Client: Which surface of the target, peptide methionine sulfoxide reductase MsrB, does this antibody Fv cover?

Target: MSNEKESNDLTPEQRYVTQDHGTEPAYSGKYNDTKTEGSYNCVCCGVELFSSSSKFDSGTGWPSFWEPASDESVETQEDLTLGMKRIEVHCQNCQAHLGHVFPDGPQPTGLRYCINSVSLDLEPKNLEED

Starting design: VH: QVQLVETGGGLVQPGGSLRLSCEASEITLSRYSLTWVRQAPGKGLEWVSLILVNGKTYLSDSLKGRFTVSRDNSKNTMNLEMNSLRAGDTAVYYCARLEDIGMRLTLVWGQGTTVTVSS VL: AIQLTQSPSSLSASVGDRVTITCQATHDIRSNLNWYQQKPGKAPKLLIYDASTLYTGVPSRFSGSGFGTTFTFTISSLQPEDIATYFCHQIYNPRLIFGPGTKVEIK

The predicted pose of the binder on its target:
């Protein structure tokens, strides 16, 4: 009942990625070059997926992170589409497709979470904390 | 095989202008970032320009002020406006689109169009 | 800015020889390097992407390796149809970066 409203609230691009397992065009996403500190939350359900502290410039045209926000933020599964073996990444809470993870990332993890911008919603860190 | 076709090449005198177009019949170019790359006779590939899906453009530093890249989504084309042409601009000009294979970027190239700058 | 170099600039080899080409980046580009073949008068054709992944339909005698700044392209047994210029290519940031190419000829 509430899932239909959440699906209907997504833009066509968000639905194509998060529900239909699509990939946004490289360099099209608003978070590819973003340096803002904050939390990258699931666009579908709002849970925190990645922190800006793990974001890095990969040169790939998609936002990249070297780890999720917590051990419970994302799930992975084998993806054999396109005639290659990849590891798909999705939101653990709502199963929205996010992107893929590759073993070519920087230390400390050696991993690169290659994530579609349209699957994320950035919550900026407040400038002043008391 | 080749989905991109460059047009507008030809012979032009130094100081002249030329407009190249890159078009496709089976794909929507507005979904892709697009690039111009040129190759002088017997030489390597030289990047000319890039236009991203969001419309932002980049040009080789040596060509700024003389060349302009744009796209026309209503005609499904990318264009390269070339002004103040010199003999050193003689080359085959390729358009290419950025293509992802599993979130890894590659180029898909057009056939090329020849520009000759000669008196 | 990232620059790519290749060595050698040209080579001649016999049919059946092992051919090796090196691409060097000035900065760490991880595995973000592609290899293209360009035959005379033709547009470039993708052979290898992501440093080591063979593109669909490319013969298995072609291979690539490397990570970071140094990359190697190998033809295990050179064939007559492999006469071409081979170049490495990297997309890093919004600018496209090409190696200068290596011309491969048959003796």
């Amino acid at each position: 009942m509430s899932n239909e409203k959440e699906s209907n609230d997504l833009t066509p691009e968000q639905r194509y990625v998060t529900q239909d397992h699509g990939t946004e065009p490289a360099y099209s996403g608003k978070y590819n070059d973003t340096k803002t500190e904050g939390s990258y939350n699931c666009v579908c359900c709002g849970v925190e997926l990645f922190s800006s502290s793990s974001k890095f410039d990969s040169g790939t045209g998609w936002p990249s992170f070297w780890e999720p926000a917590s051990d419970e933020s994302v799930e992975t599964q084998e993806d054999l589409t396109l005639g290659m073996k990849r590891i798909e990444v999705h939101c653990q809470n709502c199963q929205a497709h996010l992107g893929h993870v590759f073993p070519d990332g920087p230390q400390p993890t050696g991993l690169r979470y290659c994530i579609n911008s349209v699957s994320l919603d950035l919550e900026p860190k407040n400038l002043e904390e008391d | 095989q080749v989905q991109l076709v460059e047009t507008g090449g030809g012979l032009v005198q130094p100081g002249g202008s030329l407009r190249l177009s890159c078009e496709a019949s089976e794909i929507t170019l507005s979904r892709y970032s697009l690039t111009w790359v040129r190759q002088a006779p017997g030489k390597g590939l030289e990047w000319v320009s890039l236009i991203l899906v969001n419309g932002k453009t980049y040009l080789s530093d040596s060509l700024k002020g003389r060349f302009t890249v744009s796209r026309d989504n209503s005609k499904n084309t990318m264009n390269l406006e070339m002004n103040s042409l010199r003999a050193g601009d003689t080359a085959v000009y390729y358009c290419a689109r950025l293509e992802d294979i599993g979130m890894r970027l590659t180029l898909v190239w057009g056939q090329g169009t020849t520009v000759t700058v000669s008196s | 800015a990232i620059q790519l170099t290749q060595s050698p600039s040209s080579l001649s080899a016999s049919v059946g020889d092992r051919v090796t080409i090196t691409c060097q980046a000035t900065h760490d580009i991880r595995s973000n390097l592609n290899w293209y073949q360009q035959k005379p008068g033709k547009a470039p054709k993708l052979l290898i992407y992501d440093a080591s992944t063979l593109y669909t339909g490319v013969p298995s005698r072609f291979s690539g390796s490397g990570f970071g700044t140094t990359f190697t392209f190998t033809i295990s047994s050179l064939q007559p149809e492999d006469i071409a210029t081979y170049f490495c290519h990297q997309i890093y940031n919004p600018r496209l970066i090409f190696g200068p190419g290596t011309k491969v000829e048959i003796k």

Consultant: It covers loops bearing Y27, G59, W62 and D104, plus neighbouring strands carrying H100, F102 and C114. All structures and binding outcomes here are computed, not measured. Numbering is sequential along each chain, and binder residues are marked VH or VL.

Client: What does VL P94A do, in CDR-L3?

Consultant: Computed binding goes up, making this the running best. Proline has no steady contact, whereas alanine rests against target Y27 and hydrogen-bonds to it through the backbone, plausibly using the NH that proline lacks. VH V53 also shifts from target S28 to P25.

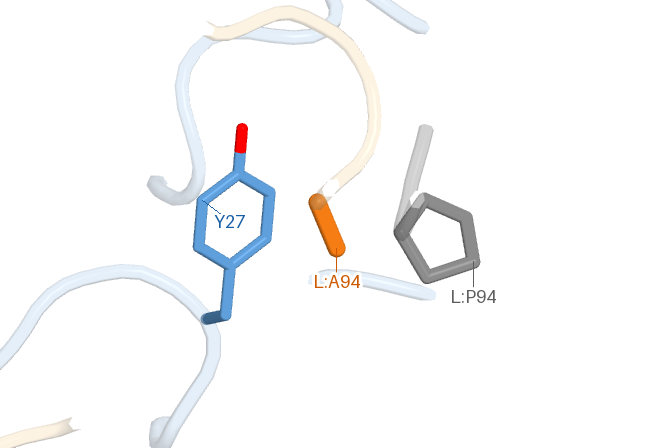
VL P94A beside target Y27, with the old side chain gray, the new one orange and target residues blue. The close-ups each come from a single predicted structure, whose polar contacts are dashed; some don't hold up in repeat predictions, and the text doesn't count them.

Client: And VL R30K, in CDR-L1?

Consultant: It is predicted to be tolerated, without gain, so arginine stays. Lysine still touches target D104 but loses arginine's hydrogen bonds to the D104 and G105 backbone, suggesting those bonds are dispensable.

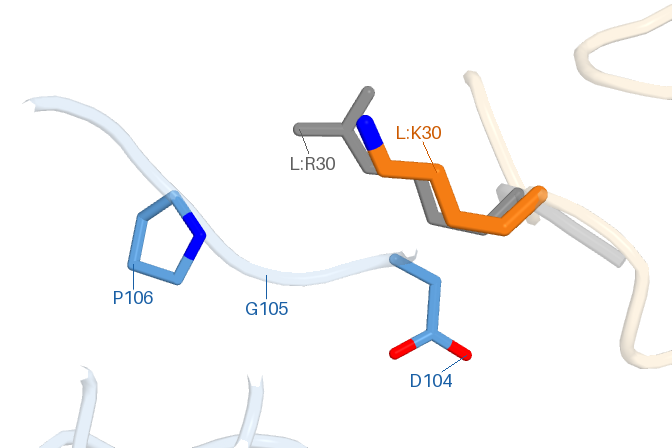
VL R30K with target D104, G105 and P106.

Client: How does VL A94G fare?

Consultant: It scores below the running best. Glycine only grazes target Y27, and the backbone hydrogen bond disappears. Since glycine also has an NH, alanine's methyl group probably matters, both for packing and for restraining the loop.

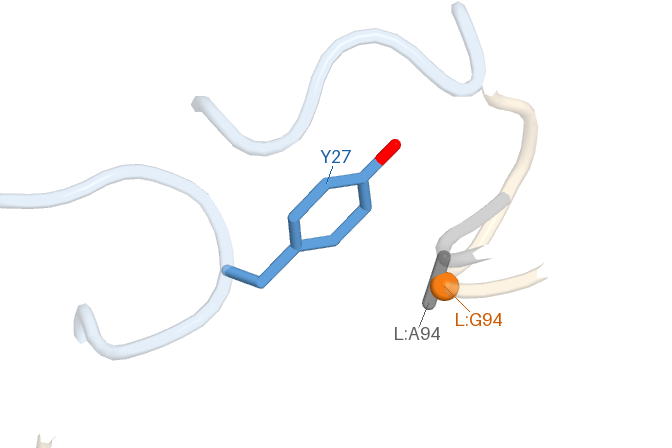
VL A94G beside target Y27.

Client: What about VH G102D, in CDR-H3?

Consultant: This mutation is predicted to be advantageous and joins the running best. Glycine hardly reaches the target, while aspartate forms a salt bridge with R86 and lies against H100. Its neighbour VH M103 adds contacts with target I115 and N116. An acid seems to suit this basic spot.

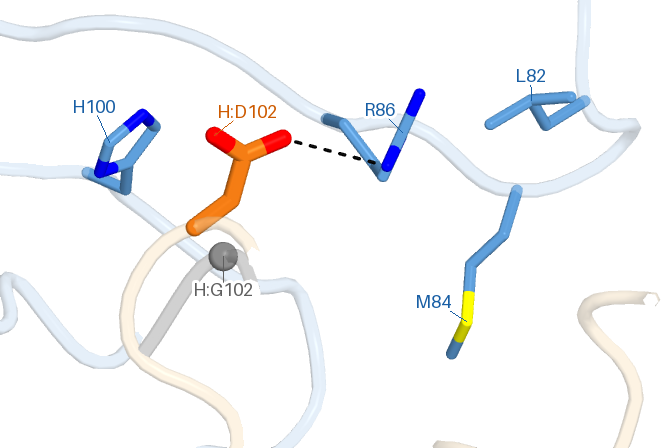
VH G102D with target L82, M84, R86 and H100.

Client: Does VH D102E change anything?

Consultant: Computed binding holds level, so aspartate remains. Glutamate keeps both the salt bridge to target R86 and the H100 contact, so either length of acid apparently fits.

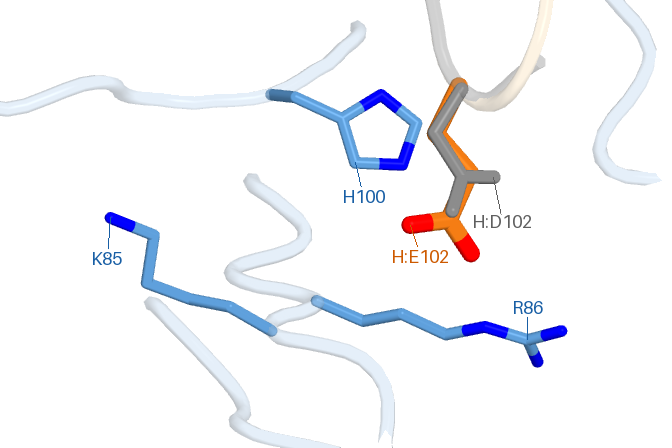
VH D102E with target K85, R86 and H100.

Client: Where does VH L105F, also in CDR-H3, land?

Consultant: Far below the running best. Leucine nestles against target A26 and W62, but with phenylalanine the complex cannot be modelled reliably. The rigid ring may be too bulky, though there are no trustworthy contacts to confirm that.

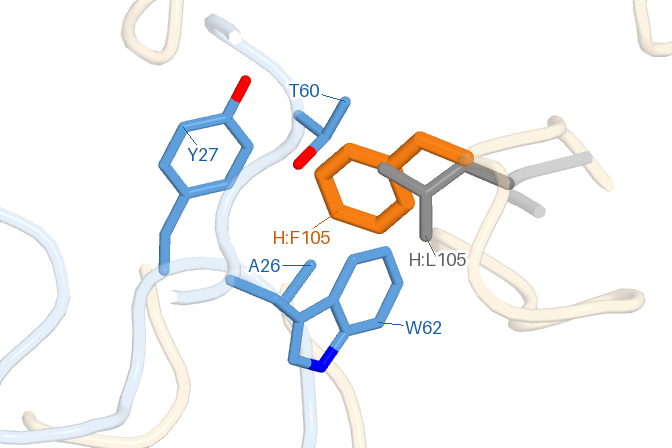
VH L105F with target A26, Y27, T60 and W62.

Client: What comes of VL Y92L, in CDR-L3?

Consultant: It scores above the running best and takes its place. Tyrosine touches target G59, while leucine reaches both G59 and T60, and VL S31 gains a hydrogen bond to target D104. A compact, branched side chain may sit more snugly on this loop.

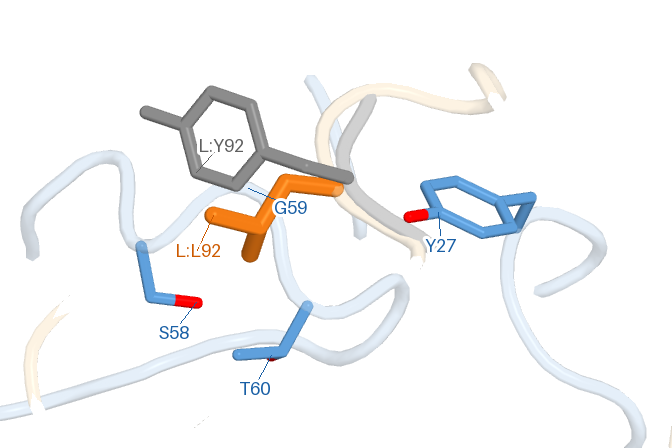
VL Y92L with target Y27, S58, G59 and T60.

Client: And the step to VH D100Y, in CDR-H3?

Consultant: That is predicted to be severely damaging. Tyrosine keeps aspartate's contacts with target T23 and W62 and even adds a hydrogen bond to the T23 backbone, while VL S31 loses its bond to target D104. These changes don't explain so large a drop.

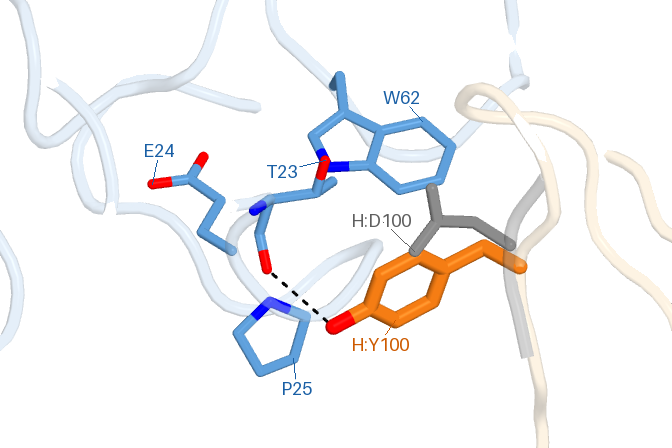
VH D100Y with target T23, E24, P25 and W62.

Client: What happens with VH M103S, in the same loop?

Consultant: Computed binding goes down sharply. Methionine fits among target T23, W62, G99, C114, I115 and N116, whereas serine touches only F102. VH D100, D102 and R104 each lose a contact too. The long, flexible, nonpolar side chain probably fills a pocket and anchors the whole loop.

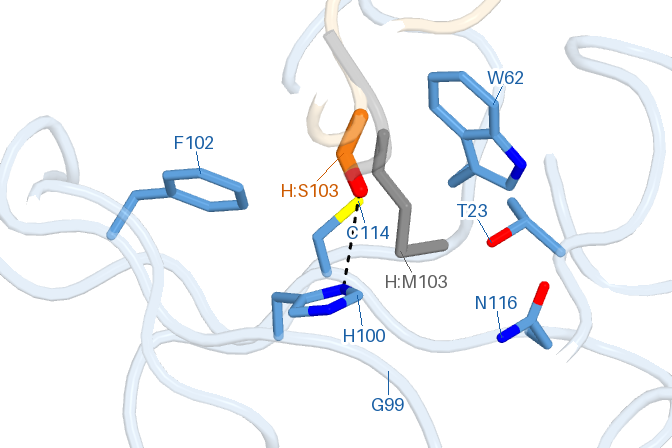
VH M103S with target T23, W62, G99, H100, F102, C114 and N116.

Client: How about VL Y49I, in the framework?

Consultant: It is predicted to be tolerated but no better, so tyrosine stays. Neither side chain holds a steady contact with the target here. VL T53 newly touches target M84, without evident benefit.

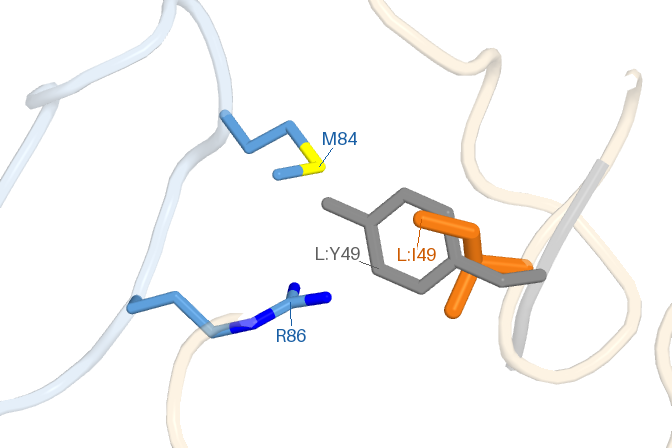
VL Y49I with target M84 and R86.

Client: What does VL R30I give?

Consultant: A score below the running best. In the current model arginine simply leans on target D104, as does isoleucine, though VL L92 loses target T60. Given the lysine result, positive charge near the acidic D104 may be what isoleucine lacks.

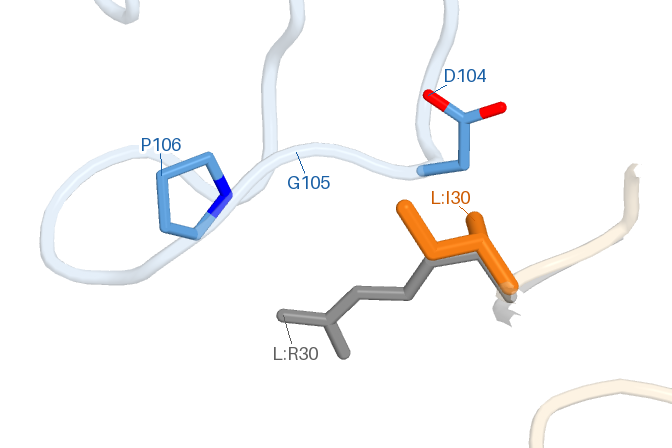
VL R30I with target D104, G105 and P106.

Client: And VL R30Y?

Consultant: Computed binding goes down. Tyrosine also touches target D104, but VL S31 no longer hydrogen-bonds to that residue. Both uncharged replacements lose ground, which supports a role for charge, although no salt bridge is modelled at this position.

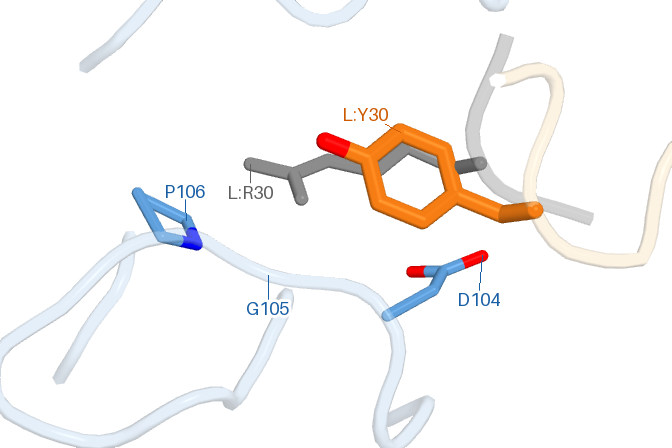
VL R30Y with target D104, G105 and P106.

Client: How does VH D102E do with VL L92 now in place?

Consultant: It scores about level with the running best, and aspartate is kept. In this model aspartate touches target R86 and H100 without a salt bridge, and glutamate supplies one. Having an acid nearby may matter more than its exact pairing.

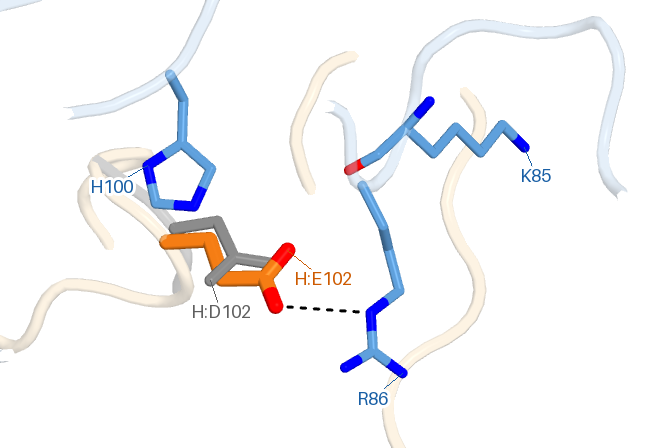
VH D102E with target K85, R86 and H100.

Client: What is the result of VL A94D?

Consultant: It is predicted to be very damaging. Alanine's packing and hydrogen bond with target Y27 vanish, and aspartate finds no steady partner. VL L92 also leaves target G59 and T60. A charge that is costly to bury against an aromatic ring may push CDR-L3 away.

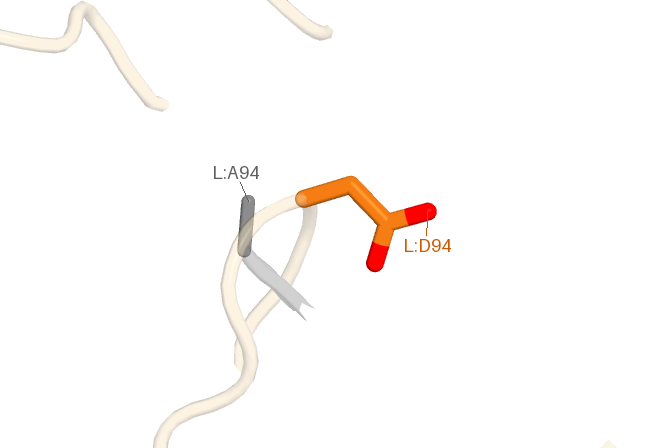
VL A94D, with the old binder laid onto the new pose and no target residue close enough to draw.

Client: Which design is best overall?

Consultant: The one carrying VH G102D + VL Y92L + VL P94A. It scores far above the start, and its interface is predicted with confidence.

Final design: VH: QVQLVETGGGLVQPGGSLRLSCEASEITLSRYSLTWVRQAPGKGLEWVSLILVNGKTYLSDSLKGRFTVSRDNSKNTMNLEMNSLRAGDTAVYYCARLEDIDMRLTLVWGQGTTVTVSS VL: AIQLTQSPSSLSASVGDRVTITCQATHDIRSNLNWYQQKPGKAPKLLIYDASTLYTGVPSRFSGSGFGTTFTFTISSLQPEDIATYFCHQILNARLIFGPGTKVEIK

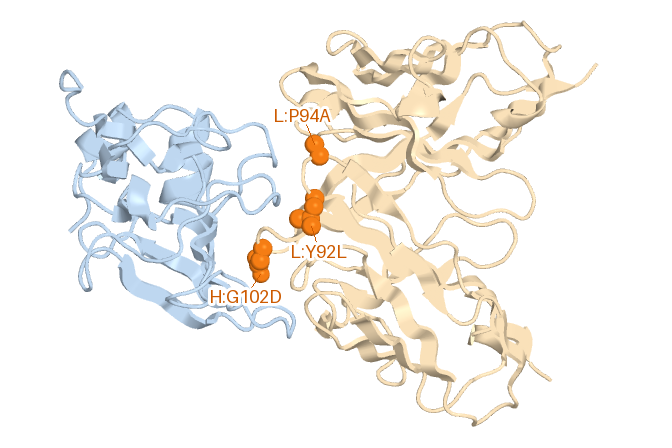
The final complex, with the target pale blue, the binder pale orange and side chains that differ from the start as orange spheres.

Client: So what does this target want from a binder?

Consultant: The predictions favor a long nonpolar methionine at VH 103, in the pocket around target W62 and C114, and an acid of either length at VH 102, facing R86 and H100. They also favor keeping aspartate at VH 100 and leucine at VH 105, both against target W62.

On the light chain, they favor alanine at VL 94 against target Y27, leucine at VL 92 on G59 and T60, and arginine or lysine at VL 30 near D104. VL 49 appears to matter little.

The largest predicted losses come from the aromatic rings tried at VH 100 and VH 105, serine at VH 103 and aspartate at VL 94. Proline or glycine at VL 94 and uncharged replacements at VL 30 also look worth avoiding.